# Mutational analysis of a minibinder against ribosomal protein L22

## The starting design and its site

The starting design was an 86-residue helical minibinder directed at 50S ribosomal protein L22 from a Chloroflexota bacterium. All structures and outcomes below were computed by structure prediction, and none was measured in an experiment.

Target sequence: MKAISKNIGISSKKLKPYIDLVRDKNINEALVLLKYQKSPAAFEIHKTIESAIANAKDLLIPGLENLKINEIYANQGTTLKRWRAAARGRPGTFNHPTSHIVVKLSE

Starting binder sequence: PDREIREAKRLRRELENANPEEFSDIIIQVMALGYRFLNEKSDDPEYARLLLELMRKVLARKPGSPQQVEMKEDLRKVYRKVEAAQ

In silico complex, binder last:
């Protein structure tokens, strides 16, 4: 049971604390630890976990409540280049890292 | 469940003088302990009693924000499941 969130506009470095927080936990414990975090990183990980659960439900896996996070990681994605005012409105190119979040559940 | 008992005792101690931000963190951690109890199917009566006591203390404390009201409603659901498992 797997889900991938692609092209998330958050660096893997910012995702890592929340990935480490939920690694190897059951899905319900993981979701509650993330639900009330005021962080876009926590939100995206929560959403990816929910997608993996939905995929398991679509596969008619019995005992969804017993699922745990077997594997979770973030791969670095394409770095986006964006215009931004560097000084007094003159344009400068800045990099915006992206990541792919991968969640794999097991019984 | 010695680790979980120590964690529950720490949270009980922290609850006594928790500020609003600390109280939110405690609610979340107590919910997480509740789900861990249910998933691991612990039958340690000391741990179950301590966990239920802690949950009741958290539920008795007045929420200080709409978010804490929602957190406590979620905790109440976990509490009922833990209570029923006893």

The binder lay against a mostly helical stretch of the target through its own helices 2 and 4. On helix 2, I28, M31, A32 and Y35 covered a patch formed by target N28, E29, V32, L33 and Y36. Further along that helix, R36 formed a salt bridge with target E29, and N39 rested against target N26. On helix 4, Q67, E70, M71 and D74 surrounded target Y36, and the two acidic residues also paired with target K35.

Each trial introduced one mutation into the template, meaning the best design up to that point. Mutation names always refer to binder positions.

## The helices around target Y36

The first trial, E73R, reversed the charge of a helix 4 glutamate that had no stable contact with the target. In the modelled complex, the variant was affinity-neutral, and the template was retained. The arginine made no lasting contact either, which suggests that charge at this position mattered little to the interface.

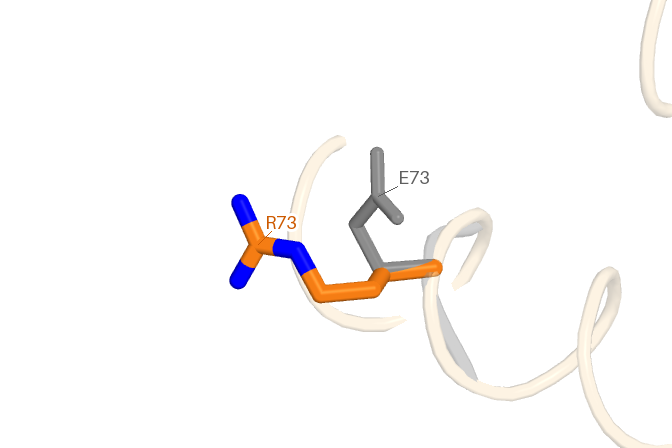
E73R is shown with no target residue near enough to draw, in the close-up scheme of gray for the old side chain, orange for the new one and blue for target residues. The close-ups each come from a single predicted structure, whose polar contacts are dashed; a bond that most other predictions lack is treated as absent in the text.

Q67F placed an aromatic ring on helix 4 where a glutamine had leaned against target Y36. Its predicted effect on binding was detrimental. F67 still touched the tyrosine, and binder M31 now reached it too, but binder E70 lost both its contact with that ring and its salt bridge to target K35. The bulkier side chain probably disturbed the arrangement of its neighbors, at a cost that aromatic packing did not repay.

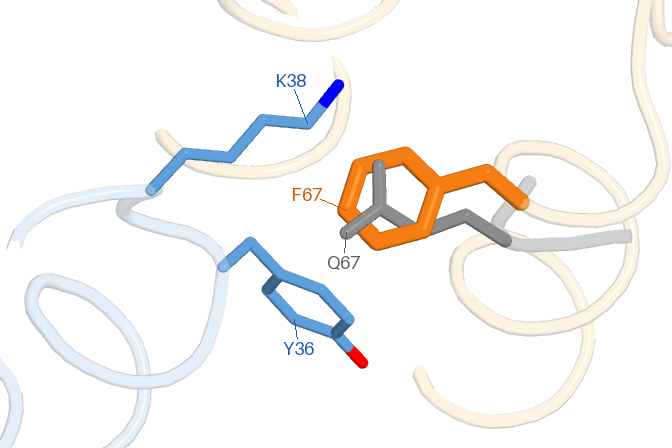
Q67F is shown with target Y36 and K38.

I28H put histidine in place of a helix 2 isoleucine that lay against target L33 and Y36. The substitution was predicted to reduce affinity sharply. The complex could not be modelled with confidence, so no new contacts could be assigned. A polar, flat imidazole is plausibly a poor substitute for an aliphatic group on this hydrophobic surface.

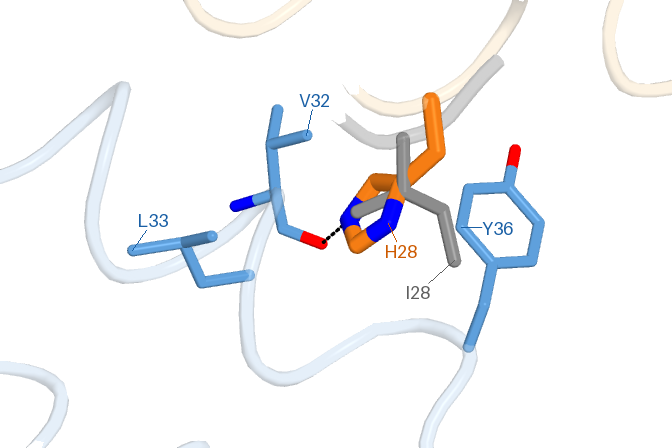
I28H is shown with target V32, L33 and Y36.

## Positions outside the contact surface

A8T added a hydroxyl and a branch to a helix 1 alanine that did not engage the target. The variant was computed to be affinity-neutral and was not adopted. T8 likewise stayed clear of the target, consistent with a position that can accept a modest change.

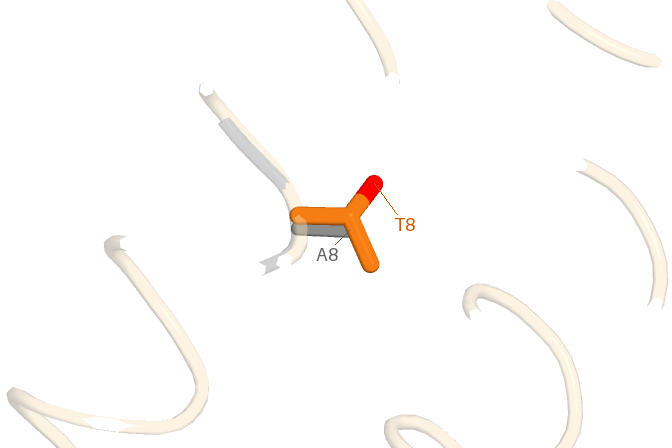
A8T is shown with no target residue in drawing range.

V58L lengthened a helix 3 valine that also had no persistent contact with the target. The predicted effect on binding was favorable, and this variant became the template. L58 did not engage the target, so the contacts do not explain the gain. Leucine favors helices more than valine does and may have steadied the binder's fold, but this remains conjecture.

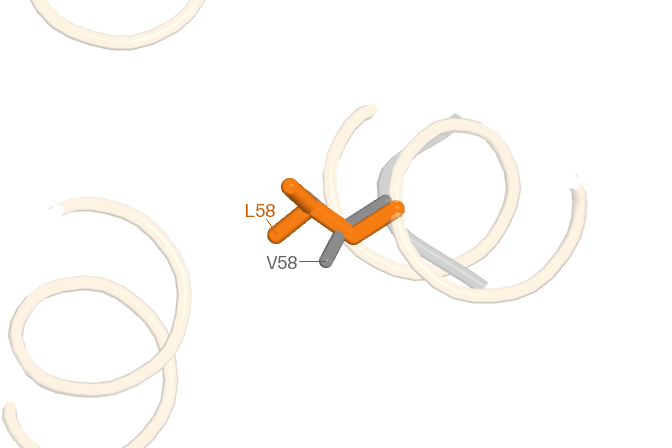
V58L is shown without target residues, as none lies close enough.

P1S replaced the N-terminal proline, a loop residue with no regular target contact. The substitution was predicted to be neutral with respect to affinity, and the template kept its proline. The serine formed no steady interaction with the target, as might be expected at a chain end outside the interface.

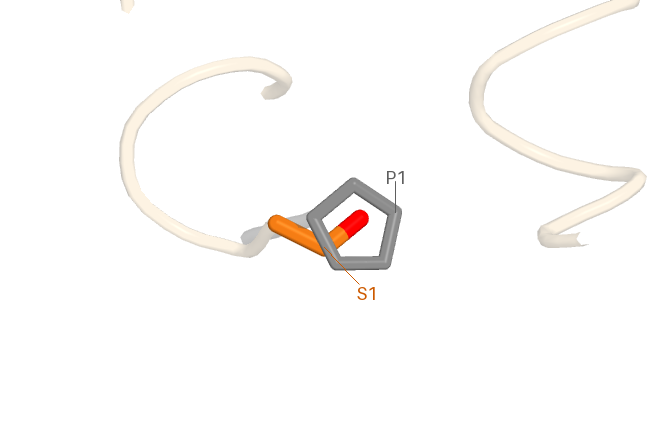
P1S is shown with no target residue nearby to draw.

## The central face of helix 2

I28V removed one carbon from the isoleucine that contacted target L33 and Y36. In the modelled complex this was an affinity-neutral change, and I28 was retained. Valine reached the same target residues. Taken with I28H, the result suggests that aliphatic character mattered more here than exact length.

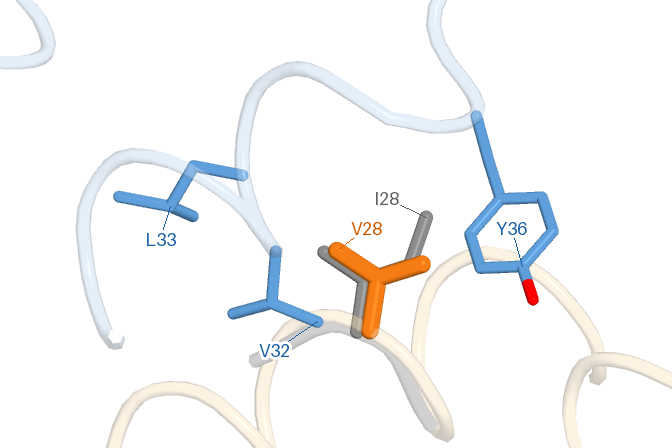
I28V is shown with target V32, L33 and Y36.

A32R introduced a long, positively charged side chain where an alanine had sat against target E29 and L33. The computed effect on binding was strongly detrimental. R32 touched the same residues but formed no salt bridge with the glutamate, while binder Y35 lost its contact with target E29. The helices probably approached too closely here to accommodate arginine, despite the nearby opposite charge.

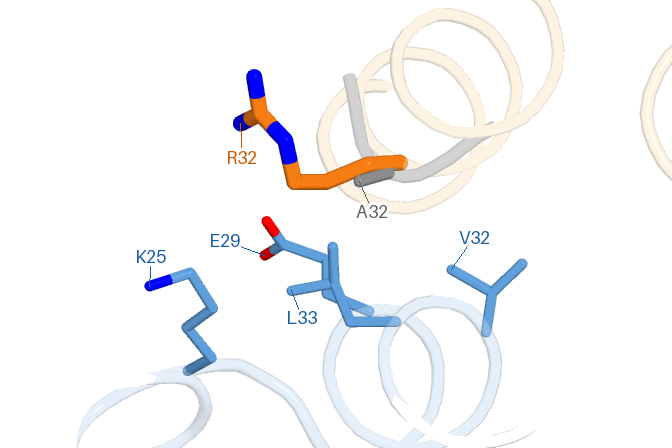
A32R is shown with target K25, E29, V32 and L33.

Y35V exchanged the tyrosine that spanned target N28, E29 and V32 for a small branched residue. The substitution reduced predicted affinity. V35 kept contact with target N28 and E29 but did not reach V32, and binder A32 lost touch with target E29. Around target Y36, binder M31 gained a contact, and binder Q67 traded its packing for a hydrogen bond to the backbone. These shifts apparently did not compensate for the surface the ring had covered.

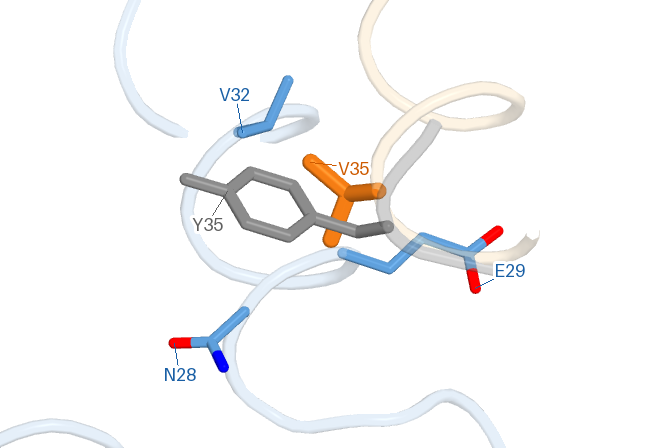
Y35V is shown with target N28, E29 and V32.

## Helix 4 beside target K35 and Y36

M71F substituted a rigid ring for the flexible methionine that rested against target Y36. The variant was predicted to lower affinity by a large margin. F71 maintained contact with the tyrosine, but binder Q67 and E70 both stopped packing against it. As with Q67F, a phenylalanine seems to have crowded a site that several side chains had shared.

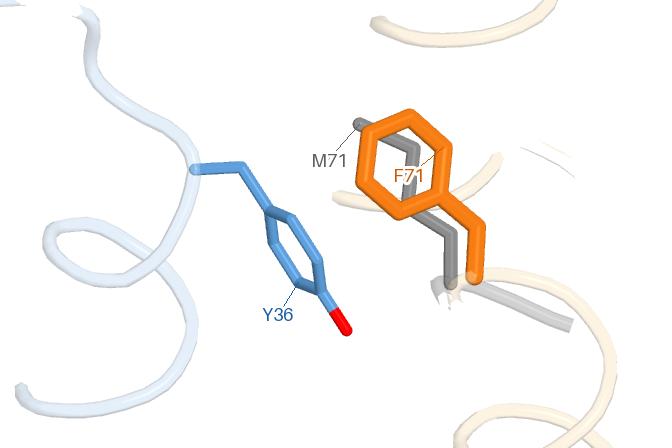
M71F is shown with target Y36.

D74E extended by one methylene the aspartate that formed a salt bridge with target K35 and a hydrogen bond with target Y36. Its modelled effect on binding was neutral, so D74 stayed in the template. Glutamate preserved both interactions, while elsewhere binder R36 came close to the like charge of target K25. The position appeared to accept a carboxylate at either length.

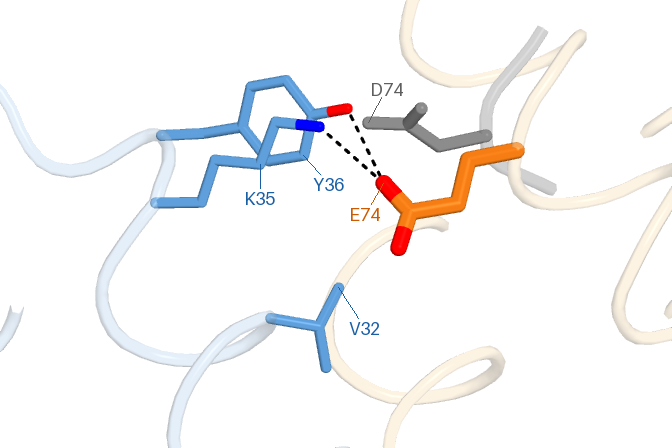
D74E is shown with target V32, K35 and Y36.

## Helix 2 along target N26 to L33

Y35M offered a flexible hydrophobic chain in place of the tyrosine lying across target N28, E29 and V32. The substitution was predicted to reduce affinity severely. Of those partners, M35 retained only N28. Binder M31 again contacted target Y36, and binder Q67 again hydrogen-bonded to that residue's backbone. Hydrophobicity and length alone seemed unable to replace the broad face of the ring.

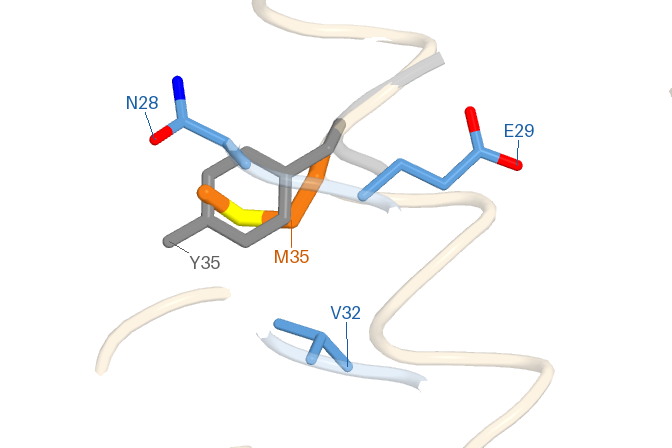
Y35M is shown with target N28, E29 and V32.

N39A removed the amide from a helix 2 asparagine that, in the current template, both touched and hydrogen-bonded to the target loop residue N26. The variant was computed to be affinity-enhancing and became the template, carrying V58L with it. A39 stayed in contact with target N26 without the hydrogen bond. That bond may have been worth little in competition with water, and a smaller residue may have fitted more easily beside the loop.

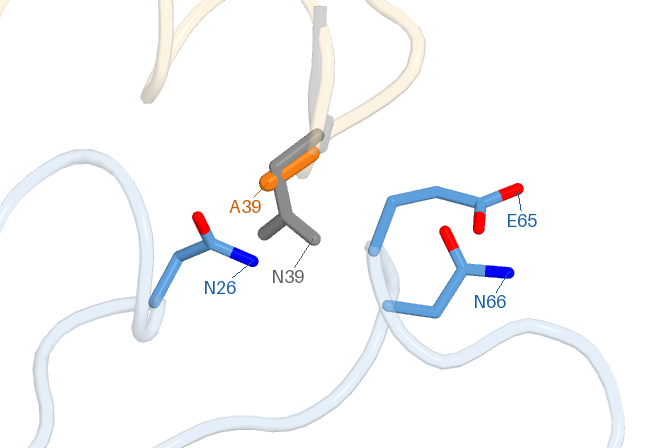
N39A is shown with target N26, E65 and N66.

A32K placed a lysine at the alanine that contacted target E29 and L33. The predicted effect on binding was highly detrimental. K32 touched both residues without forming a salt bridge. Packing was lost between binder I28 and target L33, binder R36 and target E29, and binder E70 and target Y36. Losses on both binder helices suggest that the long side chain wedged the surfaces out of their close fit.

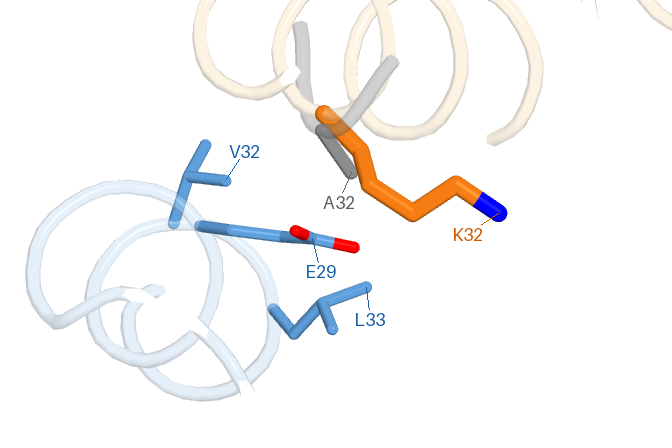
A32K is shown with target E29, V32 and L33.

Y35S kept a hydroxyl but removed the ring that had covered target N28, E29 and V32. The substitution reduced modelled affinity. Serine contacted target N28 and E29 only, and at target Y36, binder M31 gained a contact while binder E70 lost one. Every replacement of binder Y35 had given up target V32, which points to the ring's coverage of that residue as important. The especially poor prediction for methionine may reflect its additional loss of target E29.

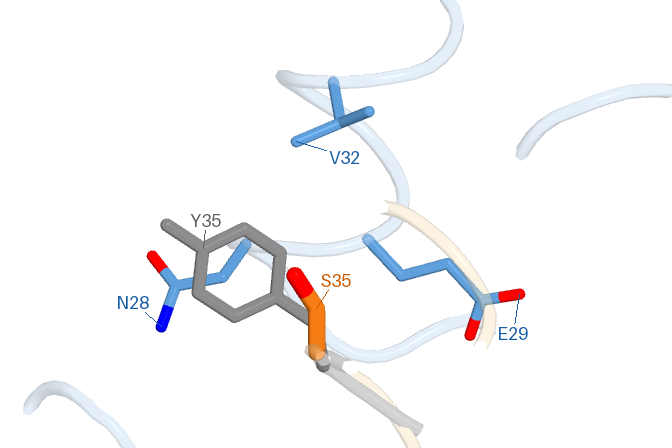
Y35S is shown with target N28, E29 and V32.

A32M introduced a long but uncharged side chain at the alanine facing target E29 and L33. In the modelled complex this was an affinity-reducing change, though less so than arginine or lysine. M32 kept those contacts and reached target K25, and binder M31 gained target Y36. However, binder I28 lost target L33, binder Y35 lost target E29, and binder E70 no longer packed against target Y36. Bulk was therefore the likely common problem at position 32, with positive charge perhaps adding to the penalty.

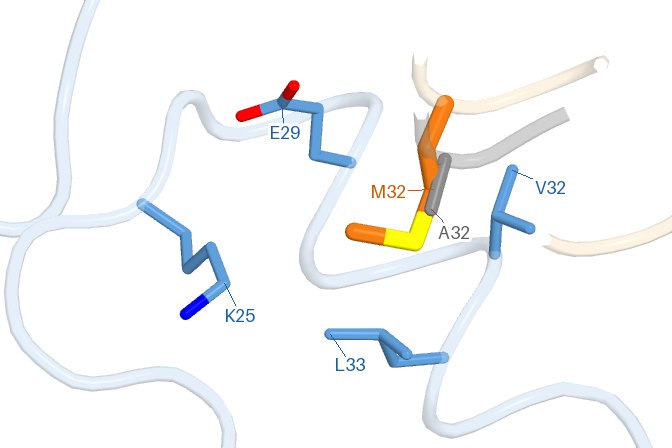
A32M is shown with target K25, E29, V32 and L33.

A39S added a hydroxyl to the alanine now resting against target N26. The computed effect on binding was neutral, and A39 was retained. Serine kept the contact and made no hydrogen bond to the target. Since it performed about as well as alanine, small size seems a better explanation than hydrophobicity for the advantage over asparagine.

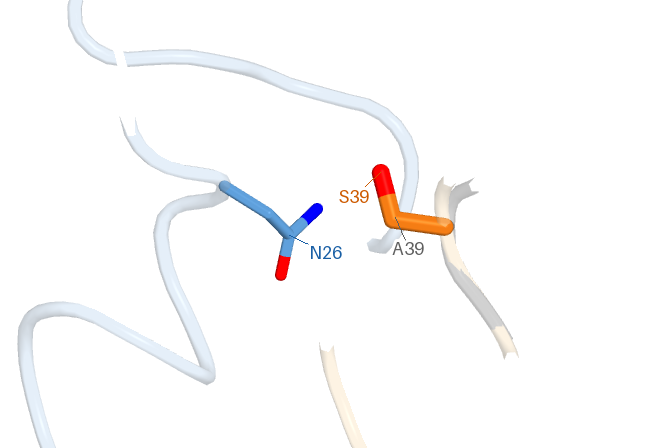
A39S is shown with target N26.

## The resulting complex

The best design overall carried V58L and N39A and was predicted to bind better than the starting design. Its interface was modelled with confidence and preserved the original arrangement of helices 2 and 4, with binder E70 also making a backbone hydrogen bond with target Y36.

Final binder sequence: PDREIREAKRLRRELENANPEEFSDIIIQVMALGYRFLAEKSDDPEYARLLLELMRKLLARKPGSPQQVEMKEDLRKVYRKVEAAQ

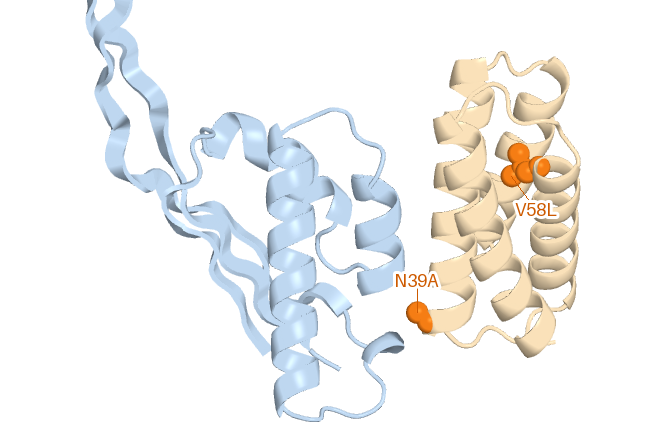
The whole final complex is shown with the target in pale blue, the binder in pale orange and the side chains that differ from the start as orange spheres.

## What the target asks of a binder

On binder helix 2, the predictions favored an aliphatic residue, isoleucine or valine, at position 28 against target L33 and Y36. They favored alanine at position 32 against target E29 and L33, and tyrosine at position 35 across target N28, E29 and V32. A small residue, alanine or serine, suited position 39 beside target N26. Binder M31 against target V32 and the salt bridge from binder R36 to target E29 persisted in the final design, but neither was tested by mutation.

On binder helix 4, the predictions favored the flexible Q67 and M71 around target Y36. Either aspartate or glutamate served at position 74, pairing with target K35 and hydrogen-bonding to target Y36. The salt bridge from binder E70 to target K35 was also retained, though not tested directly. Away from the interface, leucine was preferred to valine at position 58, for reasons the contacts did not reveal.

The changes to avoid, according to the predictions, were histidine at binder position 28, long and especially cationic side chains at 32, loss of the ring at 35, and phenylalanine at 67 or 71. Larger side chains at 32, 67 and 71 kept their own contacts while their neighbors lost theirs, so a mutation against this surface is best judged by its effect on the whole interface.